# A Nanobody Against a Bacterial Carrier Domain-Containing Protein

The target is a carrier domain-containing protein from Bacteria, and the binder is a nanobody whose residues are numbered sequentially along the chain.

Target sequence: MRETNLDPAIKAIFGQVFEVRPEEITNQTRRGDLERWDSLGHLVLLEALREEFRIEIEPEQALEMETVGDVKRVVTTLLNEKDSR

Starting binder sequence, the first template: QVQLQESGGGLVQAGGSLRLSCAVSGSIGIILTMGWYRQAPGKQREFVASIILRSITDYRDSVKGRFTISRDNAKNTVYLQMNSLKPEDTAVYYCNADVLDPGNAETSYEYWGQGTQVTVSS

Predicted structure:
Amino acid sequence: MRETNLDPAIKAIFGQVFEVRPEEITNQTRRGDLERWDSLGHLVLLEALREEFRIEIEPEQALEMETVGDVKRVVTTLLNEKDSR
Amino acid sequence: QVQLQESGGGLVQAGGSLRLSCAVSGSIGIILTMGWYRQAPGKQREFVASIILRSITDYRDSVKGRFTISRDNAKNTVYLQMNSLKPEDTAVYYCNADVLDPGNAETSYEYWGQGTQVTVSS
């Protein structure tokens, strides 16, 4: 997946939620690679994404988020859908 | 087309305060980042403060504790509250925004304001 204009924003959210430096994160970073990205951490991440981007994330979309790249893909899709109404 | 308009600059004595405003108008995509940069005569433009999305802030070390960036999302306006001003804060302050293309969240565009002069006398 190519670096996109959303990368700095998503990495900033990850840094805030998981208490890591944004530069420690790549698109291949996955659940378990960050100590704080466990089941509870994932729920905290979902809430942060919802509030910061003003998007609705369905349970099946949340399950798709295994890597940082997956998070970018899902958020990108949701932002595009938000504008299509 | 997105336009940025700064206001609030001026002349102030050391120890004083100013509040800068930057209003975003035009086509409204999601604003990813807004921020302030400054440039003093003979120096390179330097980062001052930024706000990512709704609430994630960052500051140049030399202004931490004195400057506060905030955002009014309803008005698409960012503010820079500058307290305890020093002569070395004298510069032209530029507003900057990174705005998503409406309907294409993979593309964004960077916009700059024309700048507002801040002068701090001793």

The structures and the binding outcomes described here were all computed by models, none was measured, and they should not be taken as experimental results.

## 1. R54K

The first design changed R54, in CDR2, to lysine. If R54K was applied to the binder, binding was predicted to go down sharply. In the template, the backbone of R54 hydrogen-bonded to the target's E52, and its side chain lay against E52 and the target's own R54, a neighbor of like charge. With K54 the model no longer settled on a reliable placement, so no new contacts could be compared. Lysine keeps the positive charge, so charge alone does not explain the loss; arginine's larger, flatter charged group may have mattered. The template stayed as it was.

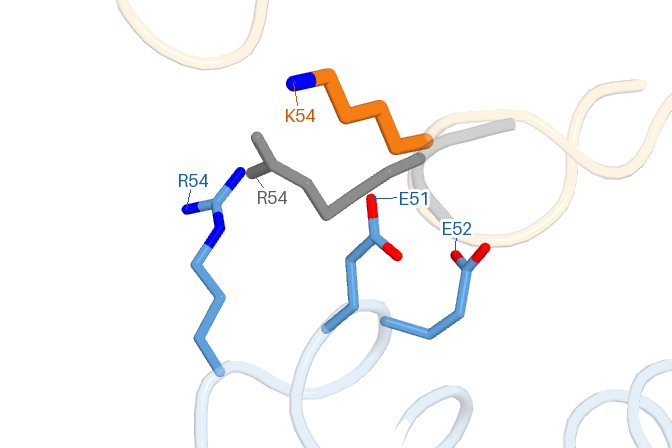
R54K, with the old side chain in gray, the new one in orange, and the target's E51, E52 and R54 in blue. Throughout, dashed lines are the polar contacts of just the one model drawn; only those that persist from model to model count as bonds in the text.

## 2. L53K + E106F

This design paired a change in CDR2, leucine to lysine at 53, with one in CDR3, glutamate to phenylalanine at 106. Where L53K + E106F was made, this binder's modelled affinity slipped a long way. L53 had been buried against the target's A9, I13, E52 and F53, while E106 had only grazed N5 and T76. The changed binder had no dependable predicted pose. A charged lysine probably suits the largely nonpolar surroundings of position 53 poorly, but the two changes came together and the loss cannot be assigned to either. Neither was kept.

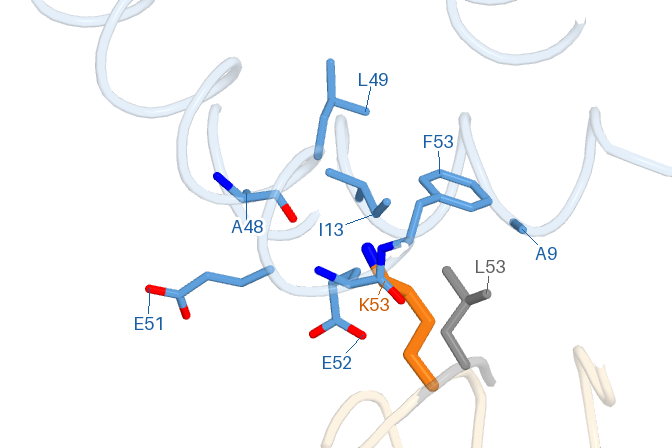
L53K, laid onto the earlier design's pose, near the target's A9, I13, E52 and F53.

## 3. S108L

Here S108, late in CDR3, became leucine. Predicted affinity of the binder for the target following S108L, with the template as reference, decreased greatly. The serine side chain had hydrogen-bonded to the target's N5 and rested against it. Leucine cannot form that hydrogen bond, and the model found no convincing placement for the altered binder. The likely reason is polarity: a greasy side chain was set against a polar asparagine. The template kept its serine.

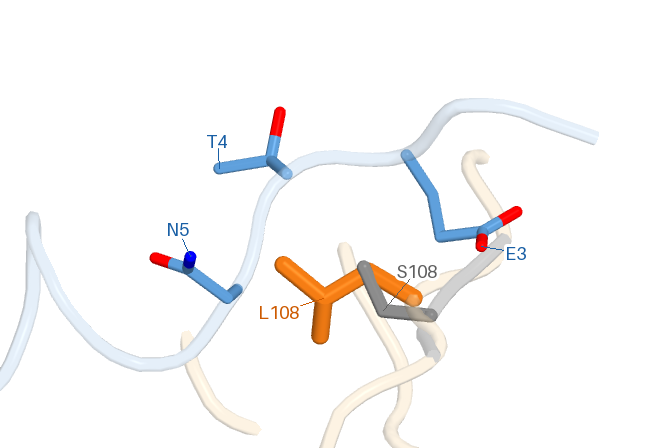
S108L beside the target's E3, T4 and N5.

## 4. N104L

The next design replaced N104, in the middle of CDR3, with leucine. Binding of the target by this binder after N104L was computed to have deteriorated badly. N104 had made only slight contact with the target's N80, and the leucine version gave no trustworthy pose. So little contact was there to lose that the interface does not explain the size of the drop. Swapping a polar side chain for a nonpolar one may have disturbed the loop itself, but that is a guess. N104 was retained.

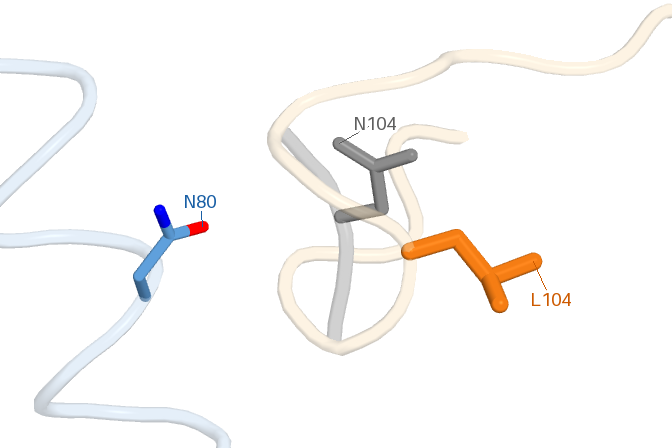
N104L beside the target's N80.

## 5. E106Y + T107V

Two neighboring CDR3 residues changed together, glutamate to tyrosine at 106 and threonine to valine at 107. Versus the template, E106Y + T107V was predicted to bind better. Both original residues had scarcely met the target. Afterwards, Y106 paired backbone to backbone with the target's T4 and packed on T76 and N80, while V107 packed on M1 and its backbone hydrogen-bonded to T4. Nearby, A105 gained a backbone hydrogen bond to T4 and packing on N80, and L100 moved from L6 to T4. Larger or less polar side chains probably filled space that the originals left open, though the pair shares the credit. Both changes were carried forward, making this design the new template.

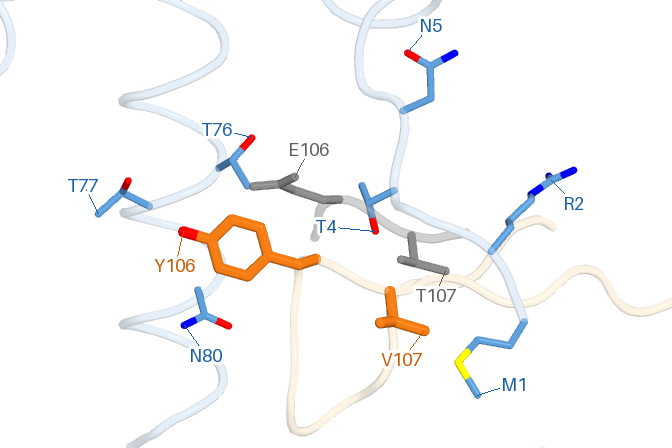
E106Y and T107V near the target's M1, T4, T76 and N80.

## 6. S55W

In this design S55, in CDR2, became tryptophan. Modeling suggested that, upon S55W, the binder lost affinity for the target. S55 had hydrogen-bonded to the target's E52 through both its backbone and its side chain. W55 gave up those bonds and packed on A12, I13, Q16 and E52 instead. The binder's R54 formed a salt bridge with E52 but lost its backbone hydrogen bond there, and L53 no longer packed on F53. The added bulk apparently did not repay the disturbance to this closely fitted loop. S55 stayed in the template.

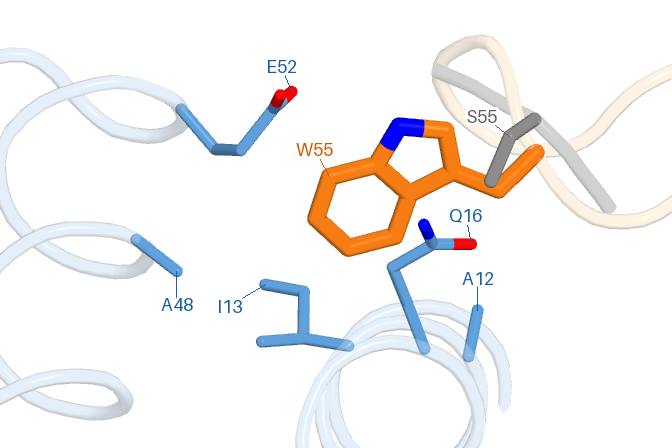
S55W, with the old binder laid onto the new pose, near the target's A12, I13, Q16 and E52.

## 7. L32M + Y106L

This design changed L32, in CDR1, to methionine and the recently introduced Y106 to leucine. If L32M + Y106L was applied to the binder, binding was predicted to go down. Position 32 looked much the same, with methionine packing on the target's L6 as leucine had. At 106, the backbone pairing with T4 survived and the side chain still reached T76, but packing on N80 was gone. The smaller, nonaromatic leucine is a plausible cause, although methionine's share was not isolated. The template kept L32 and Y106.

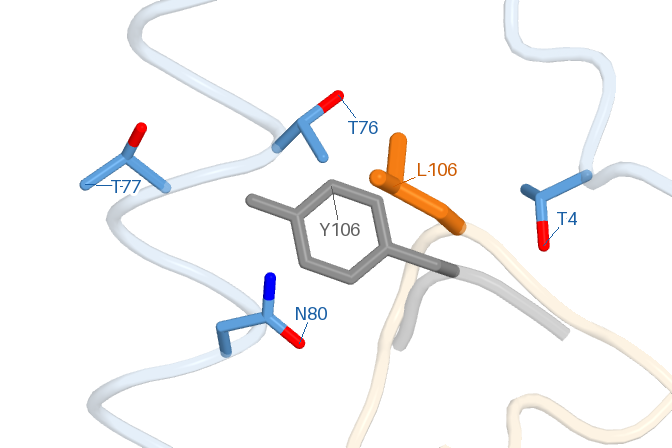
Y106L near the target's T4, T76 and N80.

## 8. L53K

Lysine was placed at position 53 again, this time alone. Where L53K was made, this binder's affinity was predicted to slip heavily. In the template, L53 packed on the target's A9, E52 and F53; with K53 the model reached no firm pose. This single change shows that lysine at 53 is enough for a large predicted loss. The likely reason is that a charged side chain replaced a nonpolar one beside A9 and F53. L53 was retained.

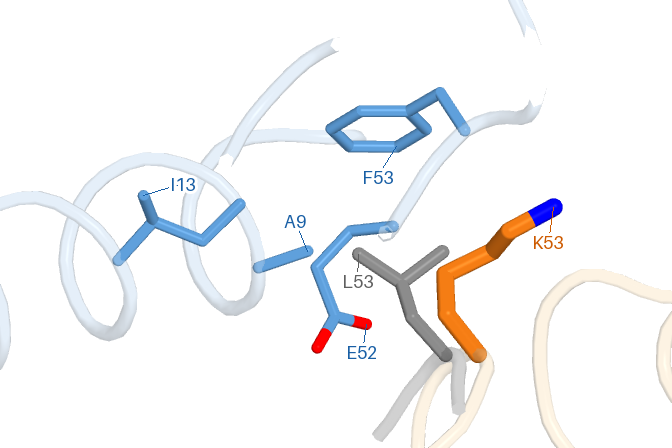
L53K near the target's A9, I13, E52 and F53.

## 9. D98F

D98, near the start of CDR3, was changed to phenylalanine. The binder's computed affinity for the target following D98F, with the template as reference, decreased greatly. D98 had formed a salt bridge with the target's R2. Phenylalanine carries no charge to answer the arginine, and no dependable pose emerged. Loss of that opposite-charge pairing is the simplest inference. The aspartate remained in the template.

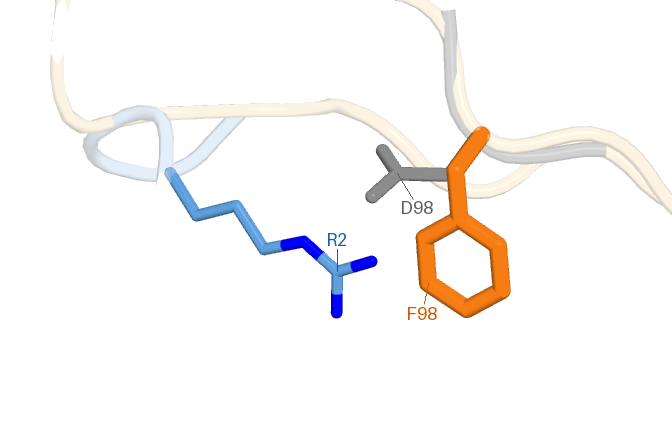
D98F, laid onto the earlier design's pose, beside the target's R2.

## 10. P102Y + Y106N

Two CDR3 residues changed here, proline to tyrosine at 102 and tyrosine to asparagine at 106. Binding of the target by this binder after P102Y + Y106N was predicted to have deteriorated. Y102 added something: its side chain hydrogen-bonded to the backbone of the target's D83 and packed on it. N106 kept the backbone pairing with T4 but lost the packing on T76 and N80. The backbone hydrogen bonds from A105 and V107 to T4 also disappeared. The short asparagine may have cost more than Y102 supplied, but the two effects were not separated. Neither change was kept.

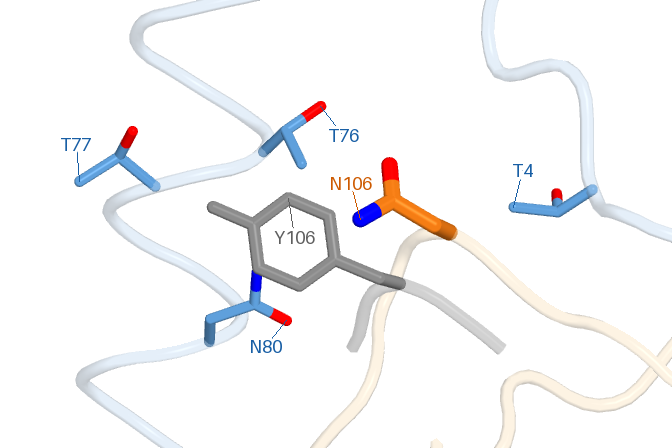
Y106N near the target's T4, T76 and N80.

## 11. Y106T + Y109L

This design replaced two CDR3 tyrosines, with threonine at 106 and leucine at 109. Versus the template, Y106T + Y109L was predicted to bind far worse. Y106 had packed on the target's T76 and N80, and Y109 on M1. With both changed, the model could not place the binder with confidence. Losing two large aromatic side chains is a reasonable explanation, but which loss mattered more is unknown. Both tyrosines stayed.

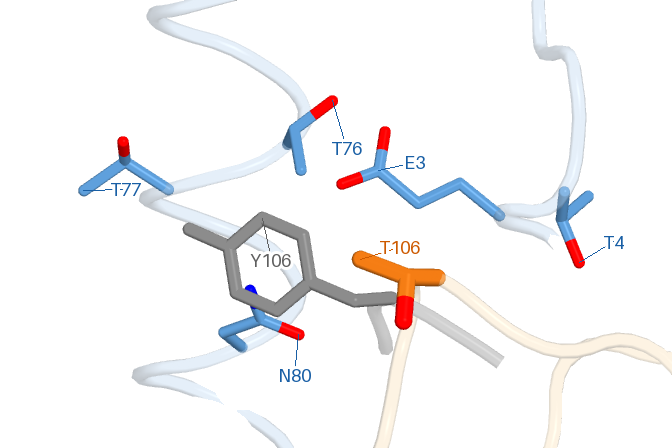
Y106T near the target's T4, T76 and N80.

## 12. L100T

L100, in CDR3, became threonine. Modeling suggested that, upon L100T, the binder gained affinity for the target. Leucine had packed on the target's T4 and L79, whereas T100 made only light contact with T4 and D83. Meanwhile S108 began to pack on T4. Contacts at position 100 itself thus became fewer, and they do not readily account for the gain. A small polar side chain may simply sit more comfortably near T4 and D83. L100T was carried forward into a new template.

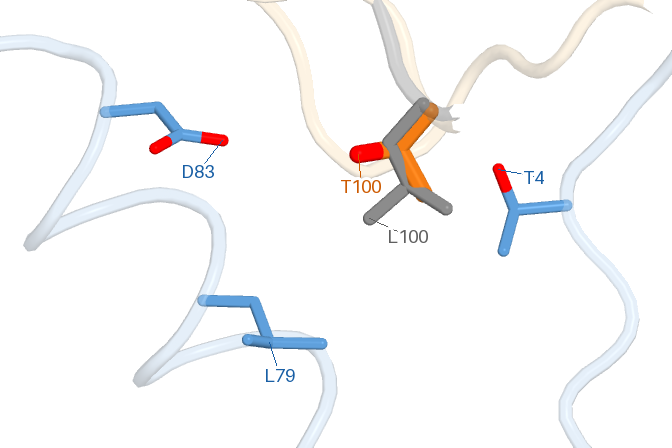
L100T near the target's T4, L79 and D83.

## 13. I52Q + L53M

Two adjacent CDR2 residues changed, isoleucine to glutamine at 52 and leucine to methionine at 53. If I52Q + L53M was applied to the binder, binding was predicted to go down sharply. I52 had packed on the target's A9, and L53 on A9, E52 and F53. No reliable pose was found for the pair. Methionine is still nonpolar, so the polar glutamine facing A9 is the more obvious suspect, but the design does not separate them. The template kept I52 and L53.

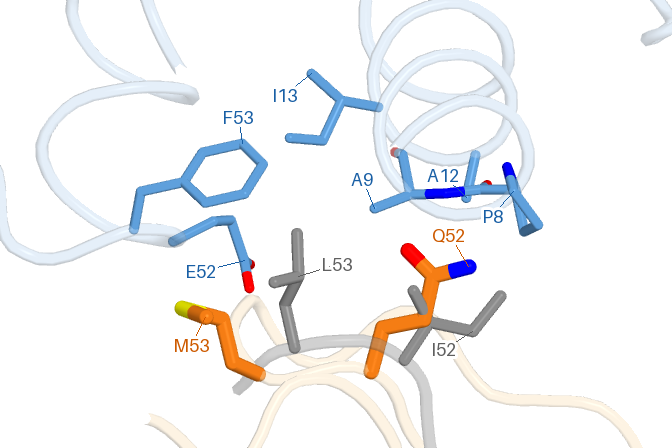
I52Q and L53M, laid onto the earlier design's pose, near the target's A9, A12, I13 and F53.

## 14. Y106D

Y106 alone was changed to aspartate. Where Y106D was made, this binder's modelled affinity slipped. The tyrosine's packing on the target's T76 and N80 and its backbone hydrogen bonds with T4 gave way to glancing contact. Elsewhere, D98 lost its salt bridge with R2 and A105 its backbone hydrogen bond to T4. S108 gained a backbone pairing with T4, and G103 a backbone hydrogen bond to D83, without making up the difference. A short, charged side chain probably cannot replace the broad surface of tyrosine. Y106 was retained.

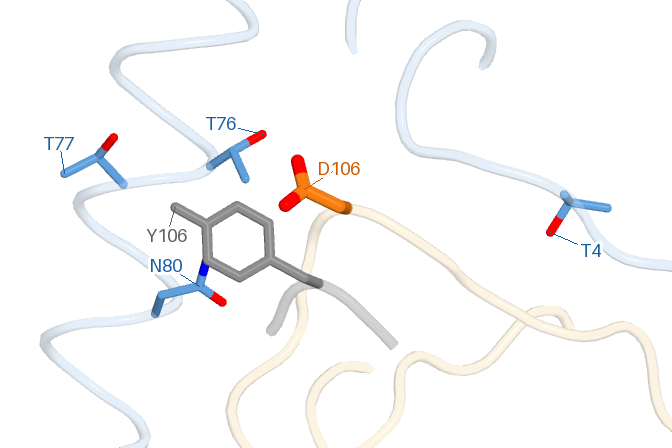
Y106D near the target's T4, T76 and N80.

## 15. V99L + Y106R

This CDR3 design combined valine to leucine at 99 with tyrosine to arginine at 106. Predicted affinity of the binder for the target following V99L + Y106R, with the template as reference, increased. Position 99 had no steady contact with the target before or after. R106 preserved both backbone hydrogen bonds with T4 and still packed on T76, though no longer on N80. Arginine is long enough to keep covering T76, but the contacts show no clear source for the improvement, and V99L may have contributed. Both changes were carried forward into a new template.

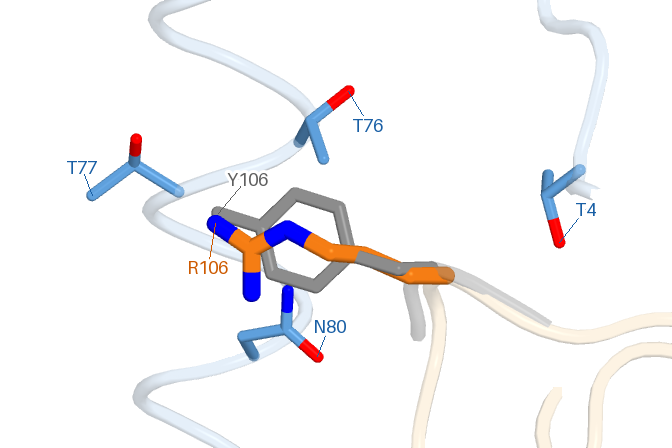
Y106R near the target's T4, T76 and N80.

## 16. S108Q

S108 was changed to glutamine. Binding of the target by this binder after S108Q was predicted to have remained comparable. The backbone hydrogen bonds of residue 108 to the target's R2 and T4 persisted, as did packing on T4. Q108 also packed on R2, and its side chain hydrogen-bonded to the backbone of N5. These additions brought no clear predicted benefit, perhaps because placing a longer, flexible side chain offset them. The template kept serine.

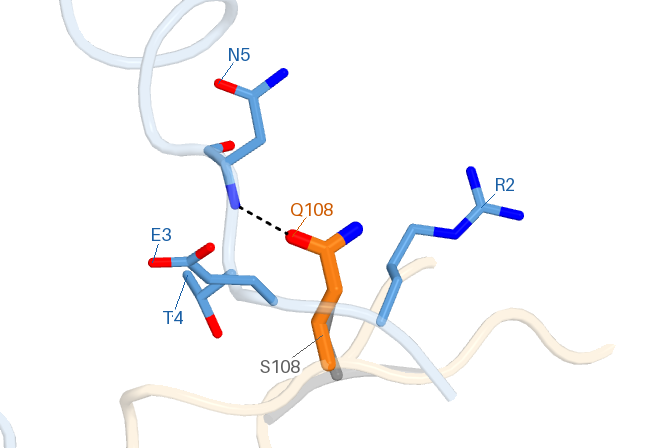
S108Q near the target's R2, T4 and N5.

## 17. L53Q

Here L53, in CDR2, became glutamine. Versus the template, L53Q was predicted to bind far worse. Leucine had packed on the target's A9, I13, E52 and F53, and the glutamine version yielded no dependable pose. Glutamine is uncharged, so polarity by itself appears to be poorly tolerated in this mostly nonpolar spot. L53 stayed in place.

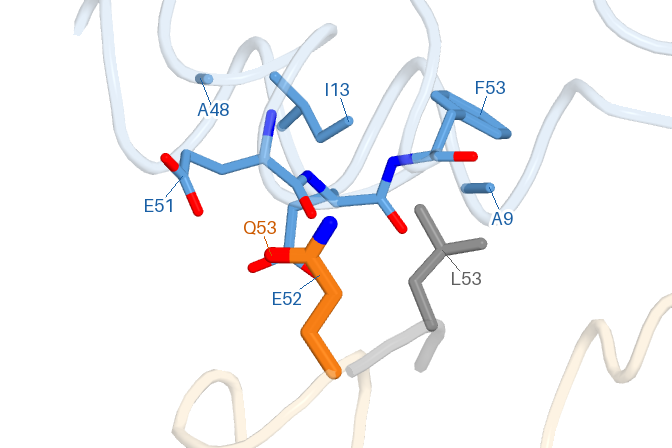
L53Q, laid onto the earlier design's pose, near the target's A9, I13, E52 and F53.

## 18. I30Y

I30, in CDR1, was changed to tyrosine. Modeling suggested that, upon I30Y, the binder lost affinity for the target. Isoleucine had packed on the target's F53 and L79. Tyrosine kept L79 but exchanged F53 for K82. Trading a nonpolar partner for a charged one is a likely reason for the loss. The template kept I30.

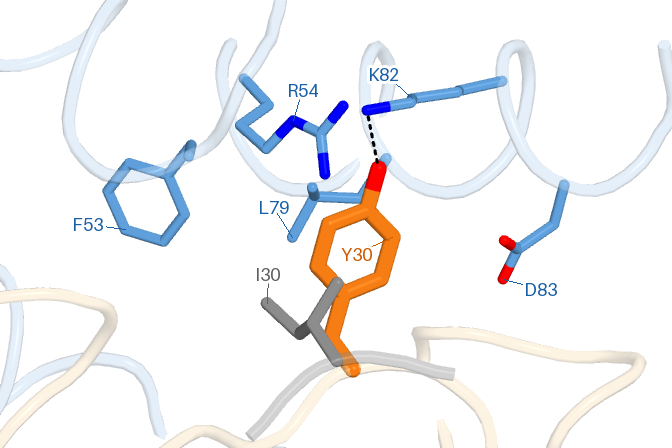
I30Y near the target's F53, L79 and K82.

## 19. R54G + R106K

This design changed R54, in CDR2, to glycine and R106, in CDR3, to lysine. If R54G + R106K was applied to the binder, binding was predicted to go down sharply. R54 had rested on the target's E52 and R54, and R106 on T76. The model gave no firm pose for the pair. Glycine removes the side chain at 54 altogether, a plausible cause, but the part played by R106K cannot be judged. Neither change was kept.

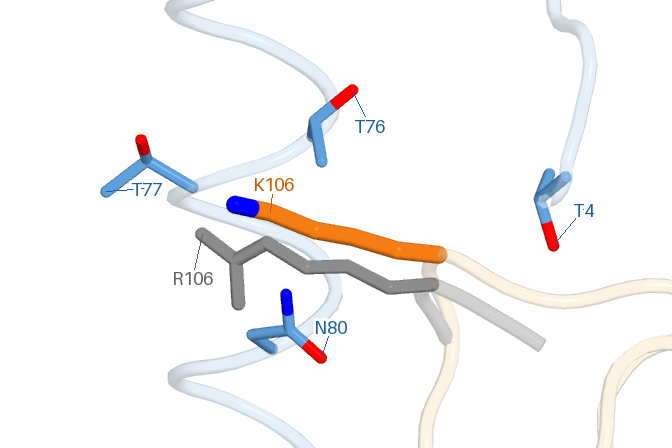
R106K, laid onto the earlier design's pose, near the target's T4, T76 and N80.

## The overall best

The best design was the one reached with V99L + Y106R. Relative to the starting binder it carries V99L, L100T, E106R and T107V, and it was predicted to bind far better, with moderate confidence in its modelled interface.

Final binder sequence: QVQLQESGGGLVQAGGSLRLSCAVSGSIGIILTMGWYRQAPGKQREFVASIILRSITDYRDSVKGRFTISRDNAKNTVYLQMNSLKPEDTAVYYCNADLTDPGNARVSYEYWGQGTQVTVSS

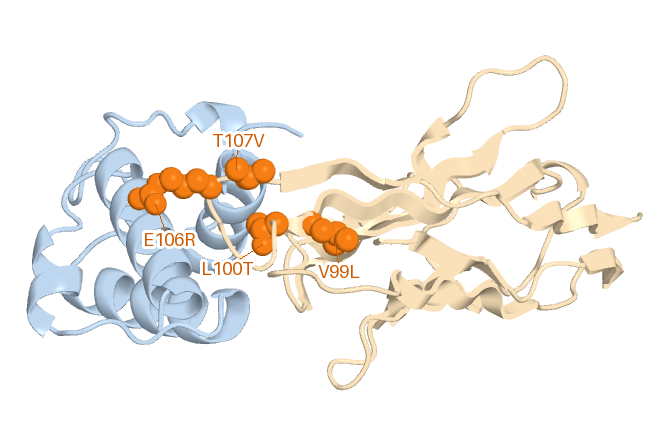
The whole final complex, with the target in pale blue, the binder in pale orange, and the side chains that differ from the start as orange spheres.

## What this target wants from a binder

The predictions favor a nonpolar CDR2 ridge set against the target's A9, A12, I13 and F53. Position 53 is the clearest case: lysine and glutamine each brought a large predicted loss on their own, so leucine should stay. I52 and I56 belong to the same surface, but I52 was changed only alongside L53, and I56 was never tested. I30 extends the nonpolar contact to F53 and L79, and tyrosine did worse there.

Beside this ridge, the target's E52 favors R54 and the small, hydrogen-bonding S55. Lysine at 54 and tryptophan at 55 were both predicted to weaken binding.

In CDR3, position 106 favors a long side chain that covers T76 while its backbone bonds to T4. Tyrosine and arginine both appeared in improved designs, each with a partner change, while aspartate alone did worse. Leucine, asparagine and threonine also accompanied losses, but never alone. Valine at 107 may help by packing on M1, though it was tested only with E106Y.

Threonine suits position 100 better than leucine. Position 108 accepted serine or glutamine, whereas leucine there did badly in the starting binder. The predictions also favor keeping N104, for reasons the contacts do not show, and an acidic residue at 98, where phenylalanine removed the partner of the target's R2. Above all, they advise against polar or charged side chains at 53 and against bulk at 55.